Researcher: The target is a host attachment protein from Bacteroidota, possibly a single domain of it, and the design is a 63-residue minibinder.

Target sequence: MKTTKKLGIWMDHSMAHLMEFTSKHFEIETIESKLNNQEKNTNSAKSENSNFSKEKKQLFDYYKKIGEAIKNYKRVILFGPTDAKIELFNFLSEDTRFLKIKFEIKDTDKMTENQQHSFVKEYFSRA

Starting binder: NEEEEEALDALLRALYVIANIPGMSPEQKAELIARRLRRFLEYVARIRAEEAEEGSHGRRRRR

Folding the sequences together gives this model.
């Protein structure tokens, strides 16, 4: 019987929890966006253009890192509370390396780590 | 061809994902679907070109 590489990703614009589903163990990796670093400090109107370009690059790098981590998986379920999962899906769709991955997307509320783990286990245990 | 079949299956799932994006107009969804189909066709064309090159390497030497 073949094993299919399966991954669940809970994510928003700040971080992604990658949860590999295997027959023996449930492994977790976290990838963080640098955007979460300090952008609460809001008072710099003059640097609007510079900050916009930096933020776009940081999101691009964040999605690129996620792509490199998932490129060898066959099935990926993306879930979470923000549009980040849709943005990632569209970002990866431009690159033929990801065209063989079966993606699903589920819109969910915020979840604890235990809820995230349960979601992934239930999702992949059905098939 | 296994590569094409896997990409086709992934394409069909991707179309389902796009169709169900909340808050997106039908026109925007159609544009995303068209772009996804183009990427799929580019991928298939690349595989077919690779197969054609392999076939030419298998031809007999010039007489």
């Amino acid at each position: 019987m073949k094993t299919t590489k399966k991954l669940g990703i809970w994510m928003d614009h700040s971080m992604a929890h990658l949860m590999e589903f295997t027959s023996k163990h449930f492994e977790i990796e976290t990838i963080e966006s640098k955007l979460n670093n300090q952008e609460k400090n809001t008072n710099s109107a003059k640097s609007e253009n510079s900050n916009f370009s930096k933020e776009k690059k940081q999101l691009f790098d964040y999605y690129k890192k996620i792509g490199e981590a998932i490129k060898n998986y066959k099935r990926v379920i993306l879930f979470g509370p923000t549009d980040a999962k849709i943005e990632l899906f569209n970002f990866l769709s431009e690159d033929t390396r990801f065209l063989k991955i079966k993606f699903e997307i589920k819109d969910t509320d915020k979840m604890t780590e235990n809820q995230q783990h349960s979601f992934v286990k239930e999702y992949f245990s059905r098939a | 061809n296994e590569e094409e079949e896997e990409a086709l299956d992934a394409l069909l799932r991707a179309l389902y994902v796009i169709a169900n994006i909340p808050g997106m107009s039908p026109e925007q969804k159609a544009e995303l679907i068209a772009r996804r189909l183009r990427r799929f066709l580019e991928y298939v064309a690349r595989i077919r070109a690779e197969e054609a090159e392999e076939g030419s390497h298998g031809r007999r030497r010039r007489r």

Where is the site?

Modeller: The binder's two helices meet a helical stretch of the target, I86 to L99, and the following loop and strand, K100 to I105, with K74 nearby. Every residue numbered 74 or above is the target's. All structures and outcomes here are computed predictions, untested by experiment. Each candidate is built on and compared with the template, meaning the best design so far.

Researcher: Binder E6 forms a salt bridge with target K74, R35 forms one with E94, and Y43 rests on T96 and L99. What is the expected effect of E6D+R35E+Y43H?

Modeller: It is expected to diminish binding greatly, and no reliable arrangement of the complex emerges. An acid facing E94 may be repelled, though the other replacements could contribute.

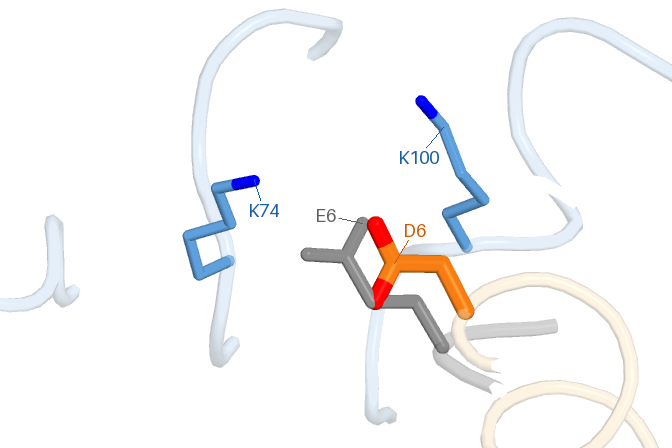
E6D, overlaid on the template's pose near target K74 and K100, with the old side chain gray, the new orange and target residues blue. In every panel, a dashed line is a polar contact in that particular model; a bond that most other predictions lack is treated as absent in the text.

Researcher: E6 also touches target K100, while R39 pairs with E94 and leans on L99. Does binding drop with E6Q+R39Q?

Modeller: Yes, predicted binding drops. Q6 only grazes the lysines, and Q39 keeps L99 and hydrogen-bonds to the S93 backbone. Neutral amides probably cannot make up for the lost charge pairs.

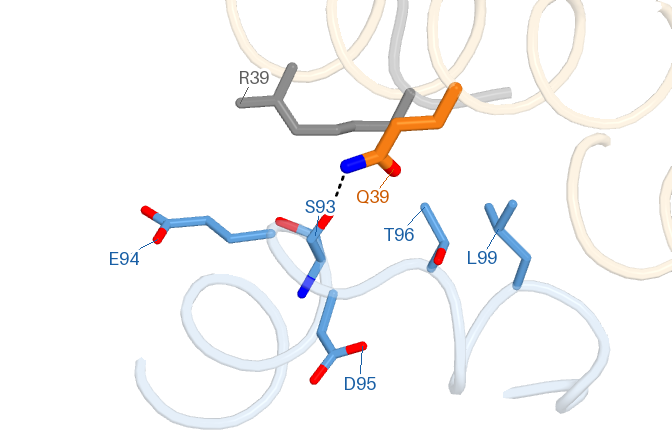
R39Q beside target S93, E94, T96 and L99.

Researcher: Binder R13 lies against K102 and pairs with E104, I18 meets F89, and Y43 covers T96 and L99. True or false: R13L+I18A+Y43I would favor binding.

Modeller: False; it is predicted to disfavor binding. The binder's placement is uncertain, so losing a salt bridge and nonpolar contact is only a plausible explanation.

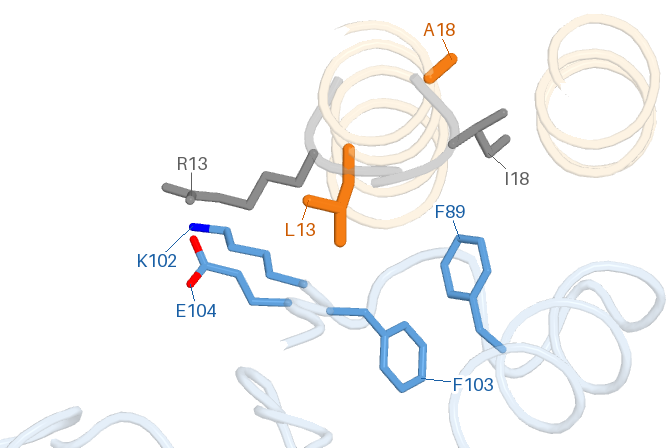
R13L+I18A on the template's pose, near target F89, K102 and E104.

Researcher: Binder A7 skims L99 and K100, D9 pairs with K102, and I18 touches F89. Would one anticipate weaker binding from A7F+D9N+I18V?

Modeller: Yes, weaker binding is anticipated, with no dependable new contacts to examine. The phenylalanine may crowd the target, and asparagine lacks the charge that suits K102.

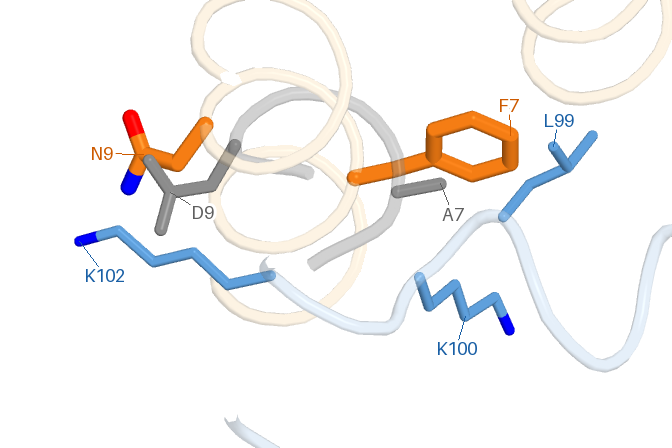
A7F+D9N near target L99, K100 and K102.

Researcher: Does binding survive D9G+Y43A intact, given that D9 pairs with target K102 and Y43 sits on T96 and L99?

Modeller: No, predicted binding weakens sharply, and the binder finds no settled position. Both contacting side chains are stripped away, and glycine may also loosen the first helix.

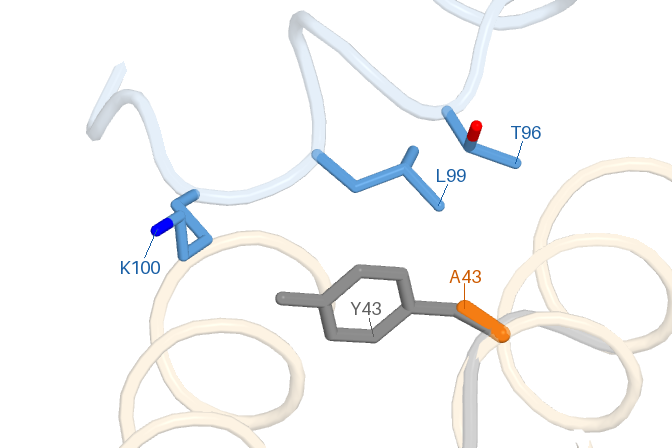
Y43A on the template's pose, near target T96, L99 and K100.

Researcher: Binder I18 contacts F89, and F40 just reaches L99. Is I18V+F40N harmful or helpful to the complex?

Modeller: Very harmful, according to the prediction, which cannot place the binder reliably. F40's marginal contact hardly explains so much; perhaps its ring also supports the binder's fold.

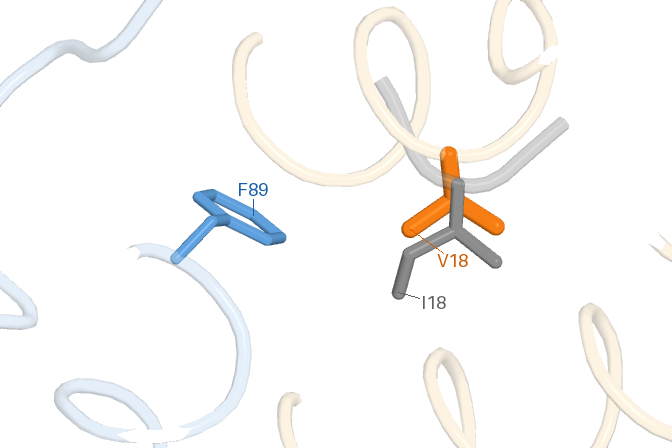
I18V beside target F89.

Researcher: Binder Y43 lies on T96 and L99, and R46 hydrogen-bonds to T96. What should Y43V+R46W do to binding?

Modeller: It is expected to diminish it. V43 scarcely reaches L99, W46 makes no lasting contact, and R39 loses its salt bridge to E94. Valine is probably too short to stand in for the ring.

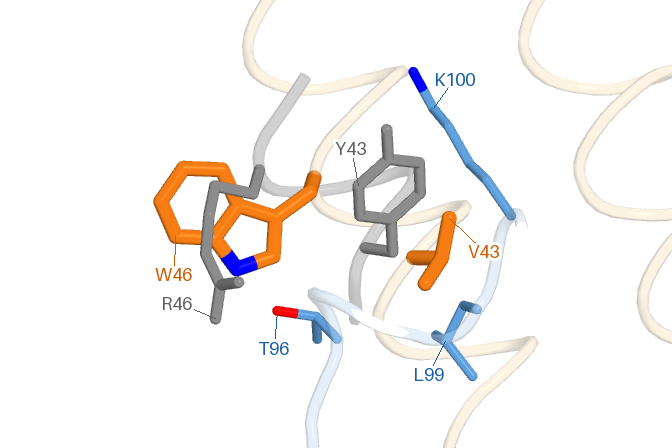
Y43V+R46W near target T96, L99 and K100.

Researcher: Neither N20 in the binder's first helix nor M24 in its loop touches the target consistently. Does binding drop with N20R+M24Y?

Modeller: No, predicted binding climbs, and this becomes the template. R20 still has no regular partner, while Y24 brushes target I86 and N90. The ring may extend the interface, but such light contact does not establish which replacement helps.

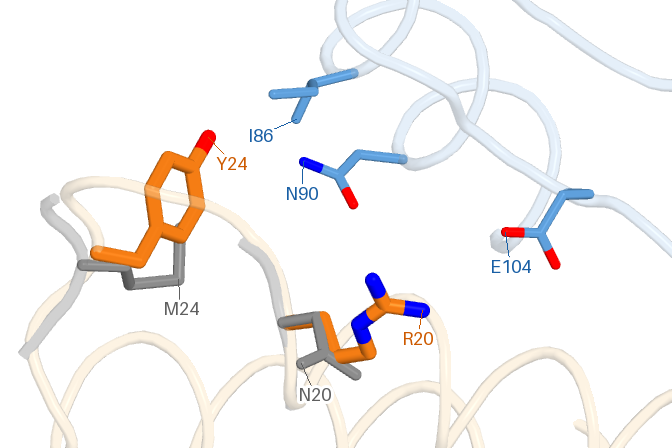
N20R+M24Y with target I86, N90 and E104.

Researcher: Binder E6 now pairs with both K74 and K100, A14 sits against F89, and P22 grazes I86. True or false: E6Q+A14F+P22M would favor binding.

Modeller: False; it is predicted to disfavor binding strongly. The binder docks differently: Q6 skims T96, F14 meets F89 and N90, and M22 touches K106 and makes backbone hydrogen bonds with I105 and D107. Bulk at position 14 may force the shift, with the lost salt bridges adding to the cost.

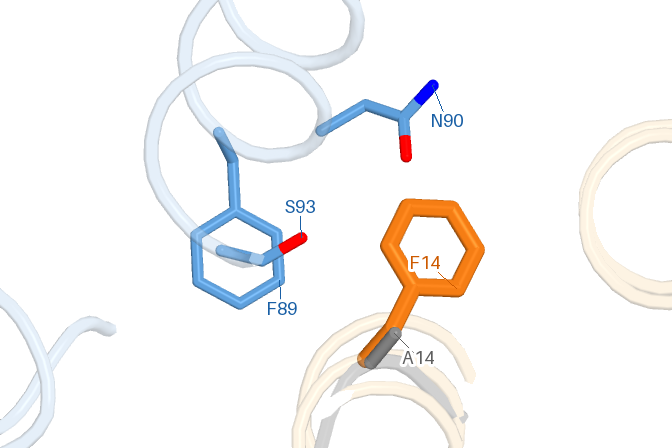
A14F near target F89, N90 and S93, with the template laid onto the new pose.

Researcher: With A14 against target F89 and R35 paired with E94, would one anticipate A14L+R35L binding less well?

Modeller: Yes, much weaker binding is anticipated, without a trustworthy docking. Leucine may be too bulky at 14, and at 35 it cannot form the salt bridge.

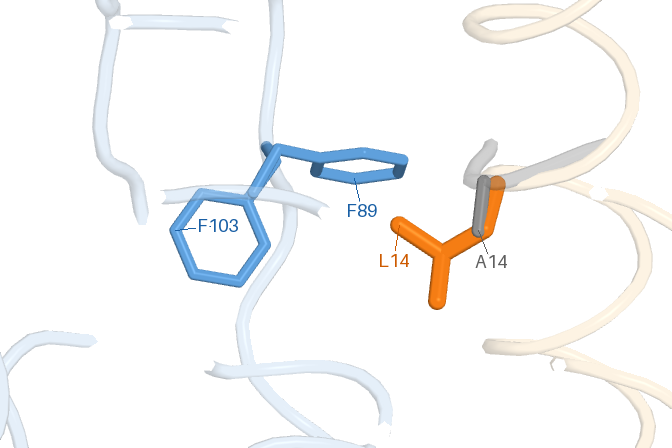
A14L beside target F89 and F103.

Researcher: Binder A7 lightly touches L99 and K100, and D9 rests on K102. Does binding survive A7D+D9W intact?

Modeller: No, modelled binding weakens greatly. D7 gains a salt bridge to K100, but E6 loses its hold on that lysine, and W9 hardly meets K102. The new acid seems to compete for an existing partner.

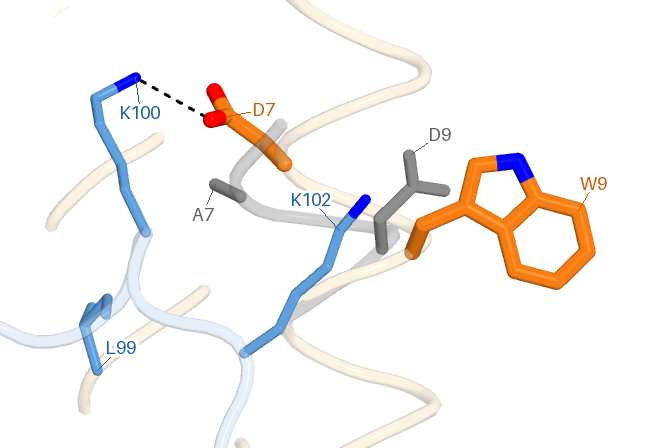
A7D+D9W near target L99, K100 and K102.

Researcher: Binder R13 lies along K102 and F103 and pairs with E104, A14 meets F89, and R61 has no stable contact. Is R13H+A14N+R61M harmful or helpful?

Modeller: Helpful, in the prediction, and all three are carried forward. H13 lies against K102 and E104, hydrogen-bonding to E104 and the F103 backbone. N14 keeps F89 and bonds to the backbone of I101 and F103, while M61 stays unengaged. Elsewhere, R20 pairs with E104 and R36 engages F89, though R36 and R39 leave L99. Compact polar side chains probably satisfy exposed backbone groups along the target strand, which leucine or phenylalanine could not.

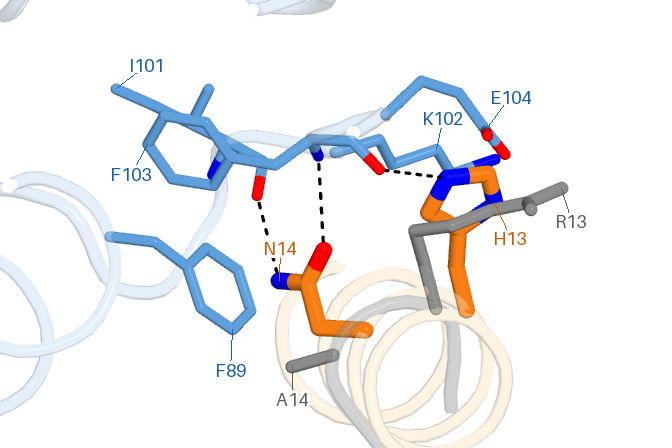
R13H+A14N with target F89 and I101 through E104.

Researcher: Binder R36 now contacts F89 and S93, and R39 contacts E94 and T96, each with a hydrogen bond to the target backbone. What effect is expected of R36K+R39G?

Modeller: Diminished binding is expected. K36 still touches F89 and S93, but G39 only skims T96 and L99. Both backbone bonds vanish, which probably outweighs R35's added contact with E94.

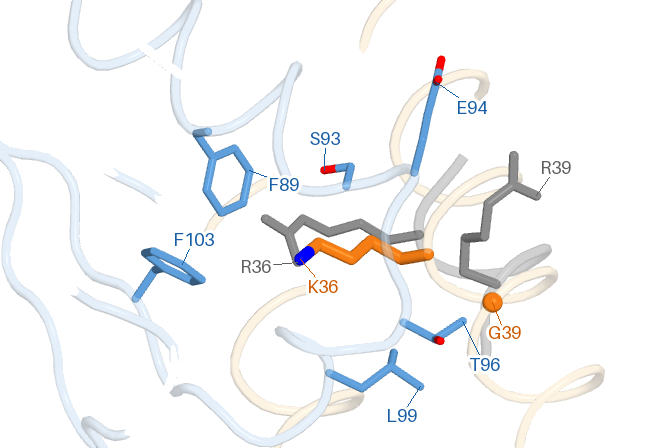
R36K+R39G near target F89, S93, E94, T96 and L99.

Researcher: Binder I18 rests on F89, and F40 grazes L99. Does binding drop with I18T+F40Y?

Modeller: No, computed binding climbs, making this the template. T18 eases away from F89 while Y40 settles against L99. Binder I21 also reaches F89, Y24 hydrogen-bonds to N90, and R35 leans on S93. The gain may come from a closer fit along the target helix; neither replacement can be credited alone.

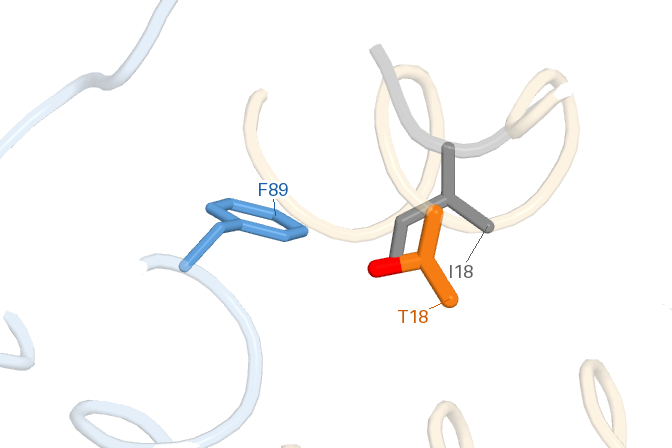
I18T beside target F89.

Researcher: Binder N14 touches F89 and bonds to the I101 and F103 backbone, and Y40 sits on L99. True or false: reverting them with N14A+Y40F would favor binding.

Modeller: False; predicted binding falls steeply. A14 keeps F89 without the hydrogen bonds, F40 scarcely meets L99, and I21 and R35 lose some packing. This suggests the amide, the hydroxyl or both help seat the binder.

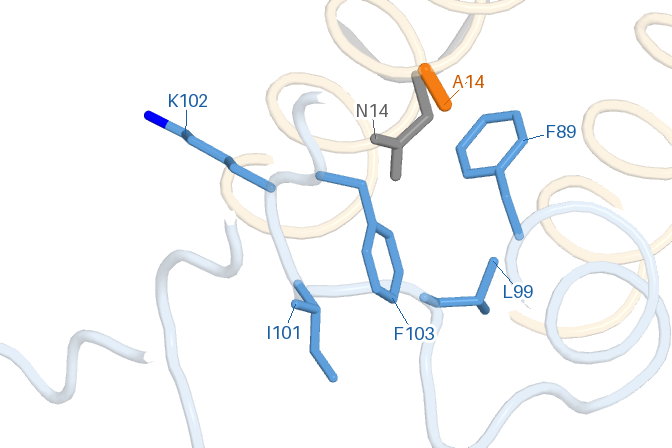
N14A near target F89, I101 and F103.

Researcher: Binder E3 pairs with K100, E6 pairs with K74 and K100, and Y24 touches I86 and bonds to N90. Would one anticipate weaker binding from E3Q+E6G+Y24A?

Modeller: Yes, weaker binding is anticipated. Q3 merely brushes K100, G6 and A24 have no lasting partners, and Y40 loses its packing against L99. Lost charge pairing and lost loop contact could each be responsible.

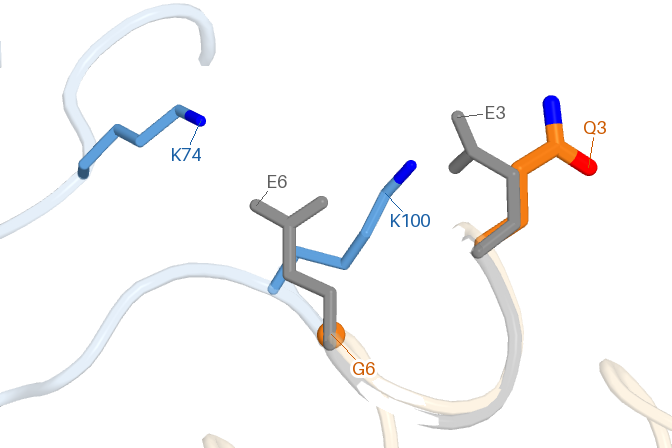
E3Q+E6G near target K74 and K100.

Researcher: Binder R35 bonds to S93 and the N90 backbone and pairs with E94. Y43 lies on L99 and K100 and hydrogen-bonds to the latter. Does binding survive R35Y+Y43L intact?

Modeller: No, it is predicted to weaken. Y35 disengages, L43 rests on T96 and L99, and R39 shifts toward L99, giving up its bonds to E94. Nonpolar contact apparently cannot replace that polar network.

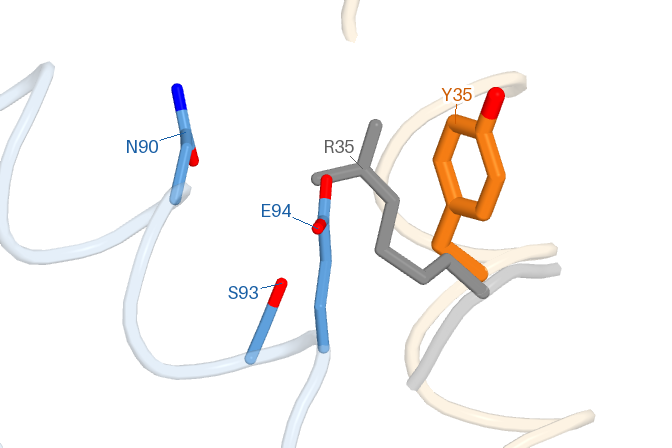
R35Y near target N90, S93 and E94.

Researcher: Binder N14 holds F89 and the I101 and F103 backbone, and Y43 holds L99 and K100. Is N14A+Y43F harmful or helpful?

Modeller: It is predicted to be very harmful. A14 retains F89 and F43 retains L99, but the hydrogen bonds go, as does the packing of I21 on F89 and Y40 on L99. Both candidates containing N14A fare much worse, which points to the asparagine without isolating it.

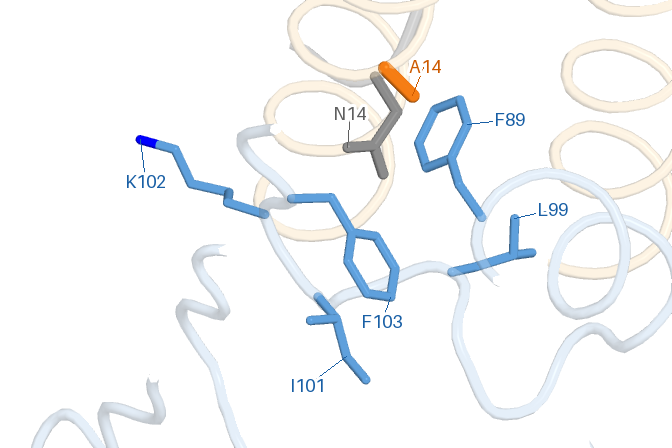
N14A with target F89, L99 and I101 through F103.

Researcher: Which design comes out best overall?

Modeller: The one combining N20R+M24Y, R13H+A14N+R61M and I18T+F40Y. It is predicted to bind far better than the starting binder, with a confidently modelled interface.

Final sequence: NEEEEEALDALLHNLYVTARIPGYSPEQKAELIARRLRRYLEYVARIRAEEAEEGSHGRRMRR

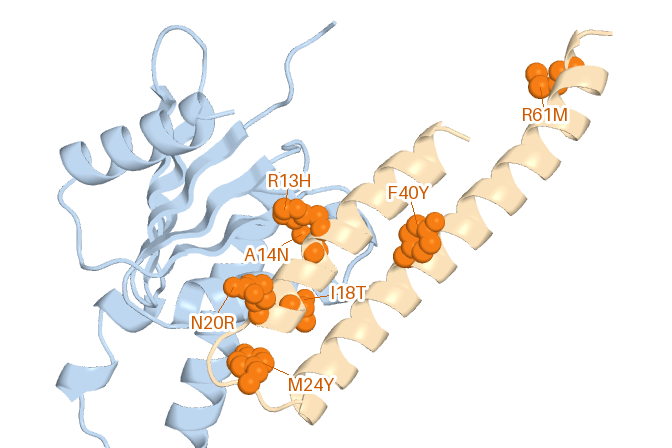
The final complex, with the target pale blue, the binder pale orange and side chains that differ from the start as orange spheres.

Researcher: What does this target want from a binder?

Modeller: On the first helix, the predictions favor acids at 3, 6 and 9 facing target K74, K100 and K102, and compact hydrogen-bonding residues, H13 and N14, against the backbone of I101 and F103. Nonpolar V17 and I21 cover target F89, while Y24 in the loop reaches I86 and N90.

On the second helix, they favor arginines at 35, 36 and 39, which bond to the target's helical backbone, with 35 and 39 also pairing with E94. Tyrosines suit 40 and 43, over L99.

Since every candidate combines replacements, these preferences remain inferences. The predictions argue against bulky hydrophobic residues at 14, an acid at 7 competing with E6, removing the charges that pair with the target, and shrinking the rings at 40 and 43.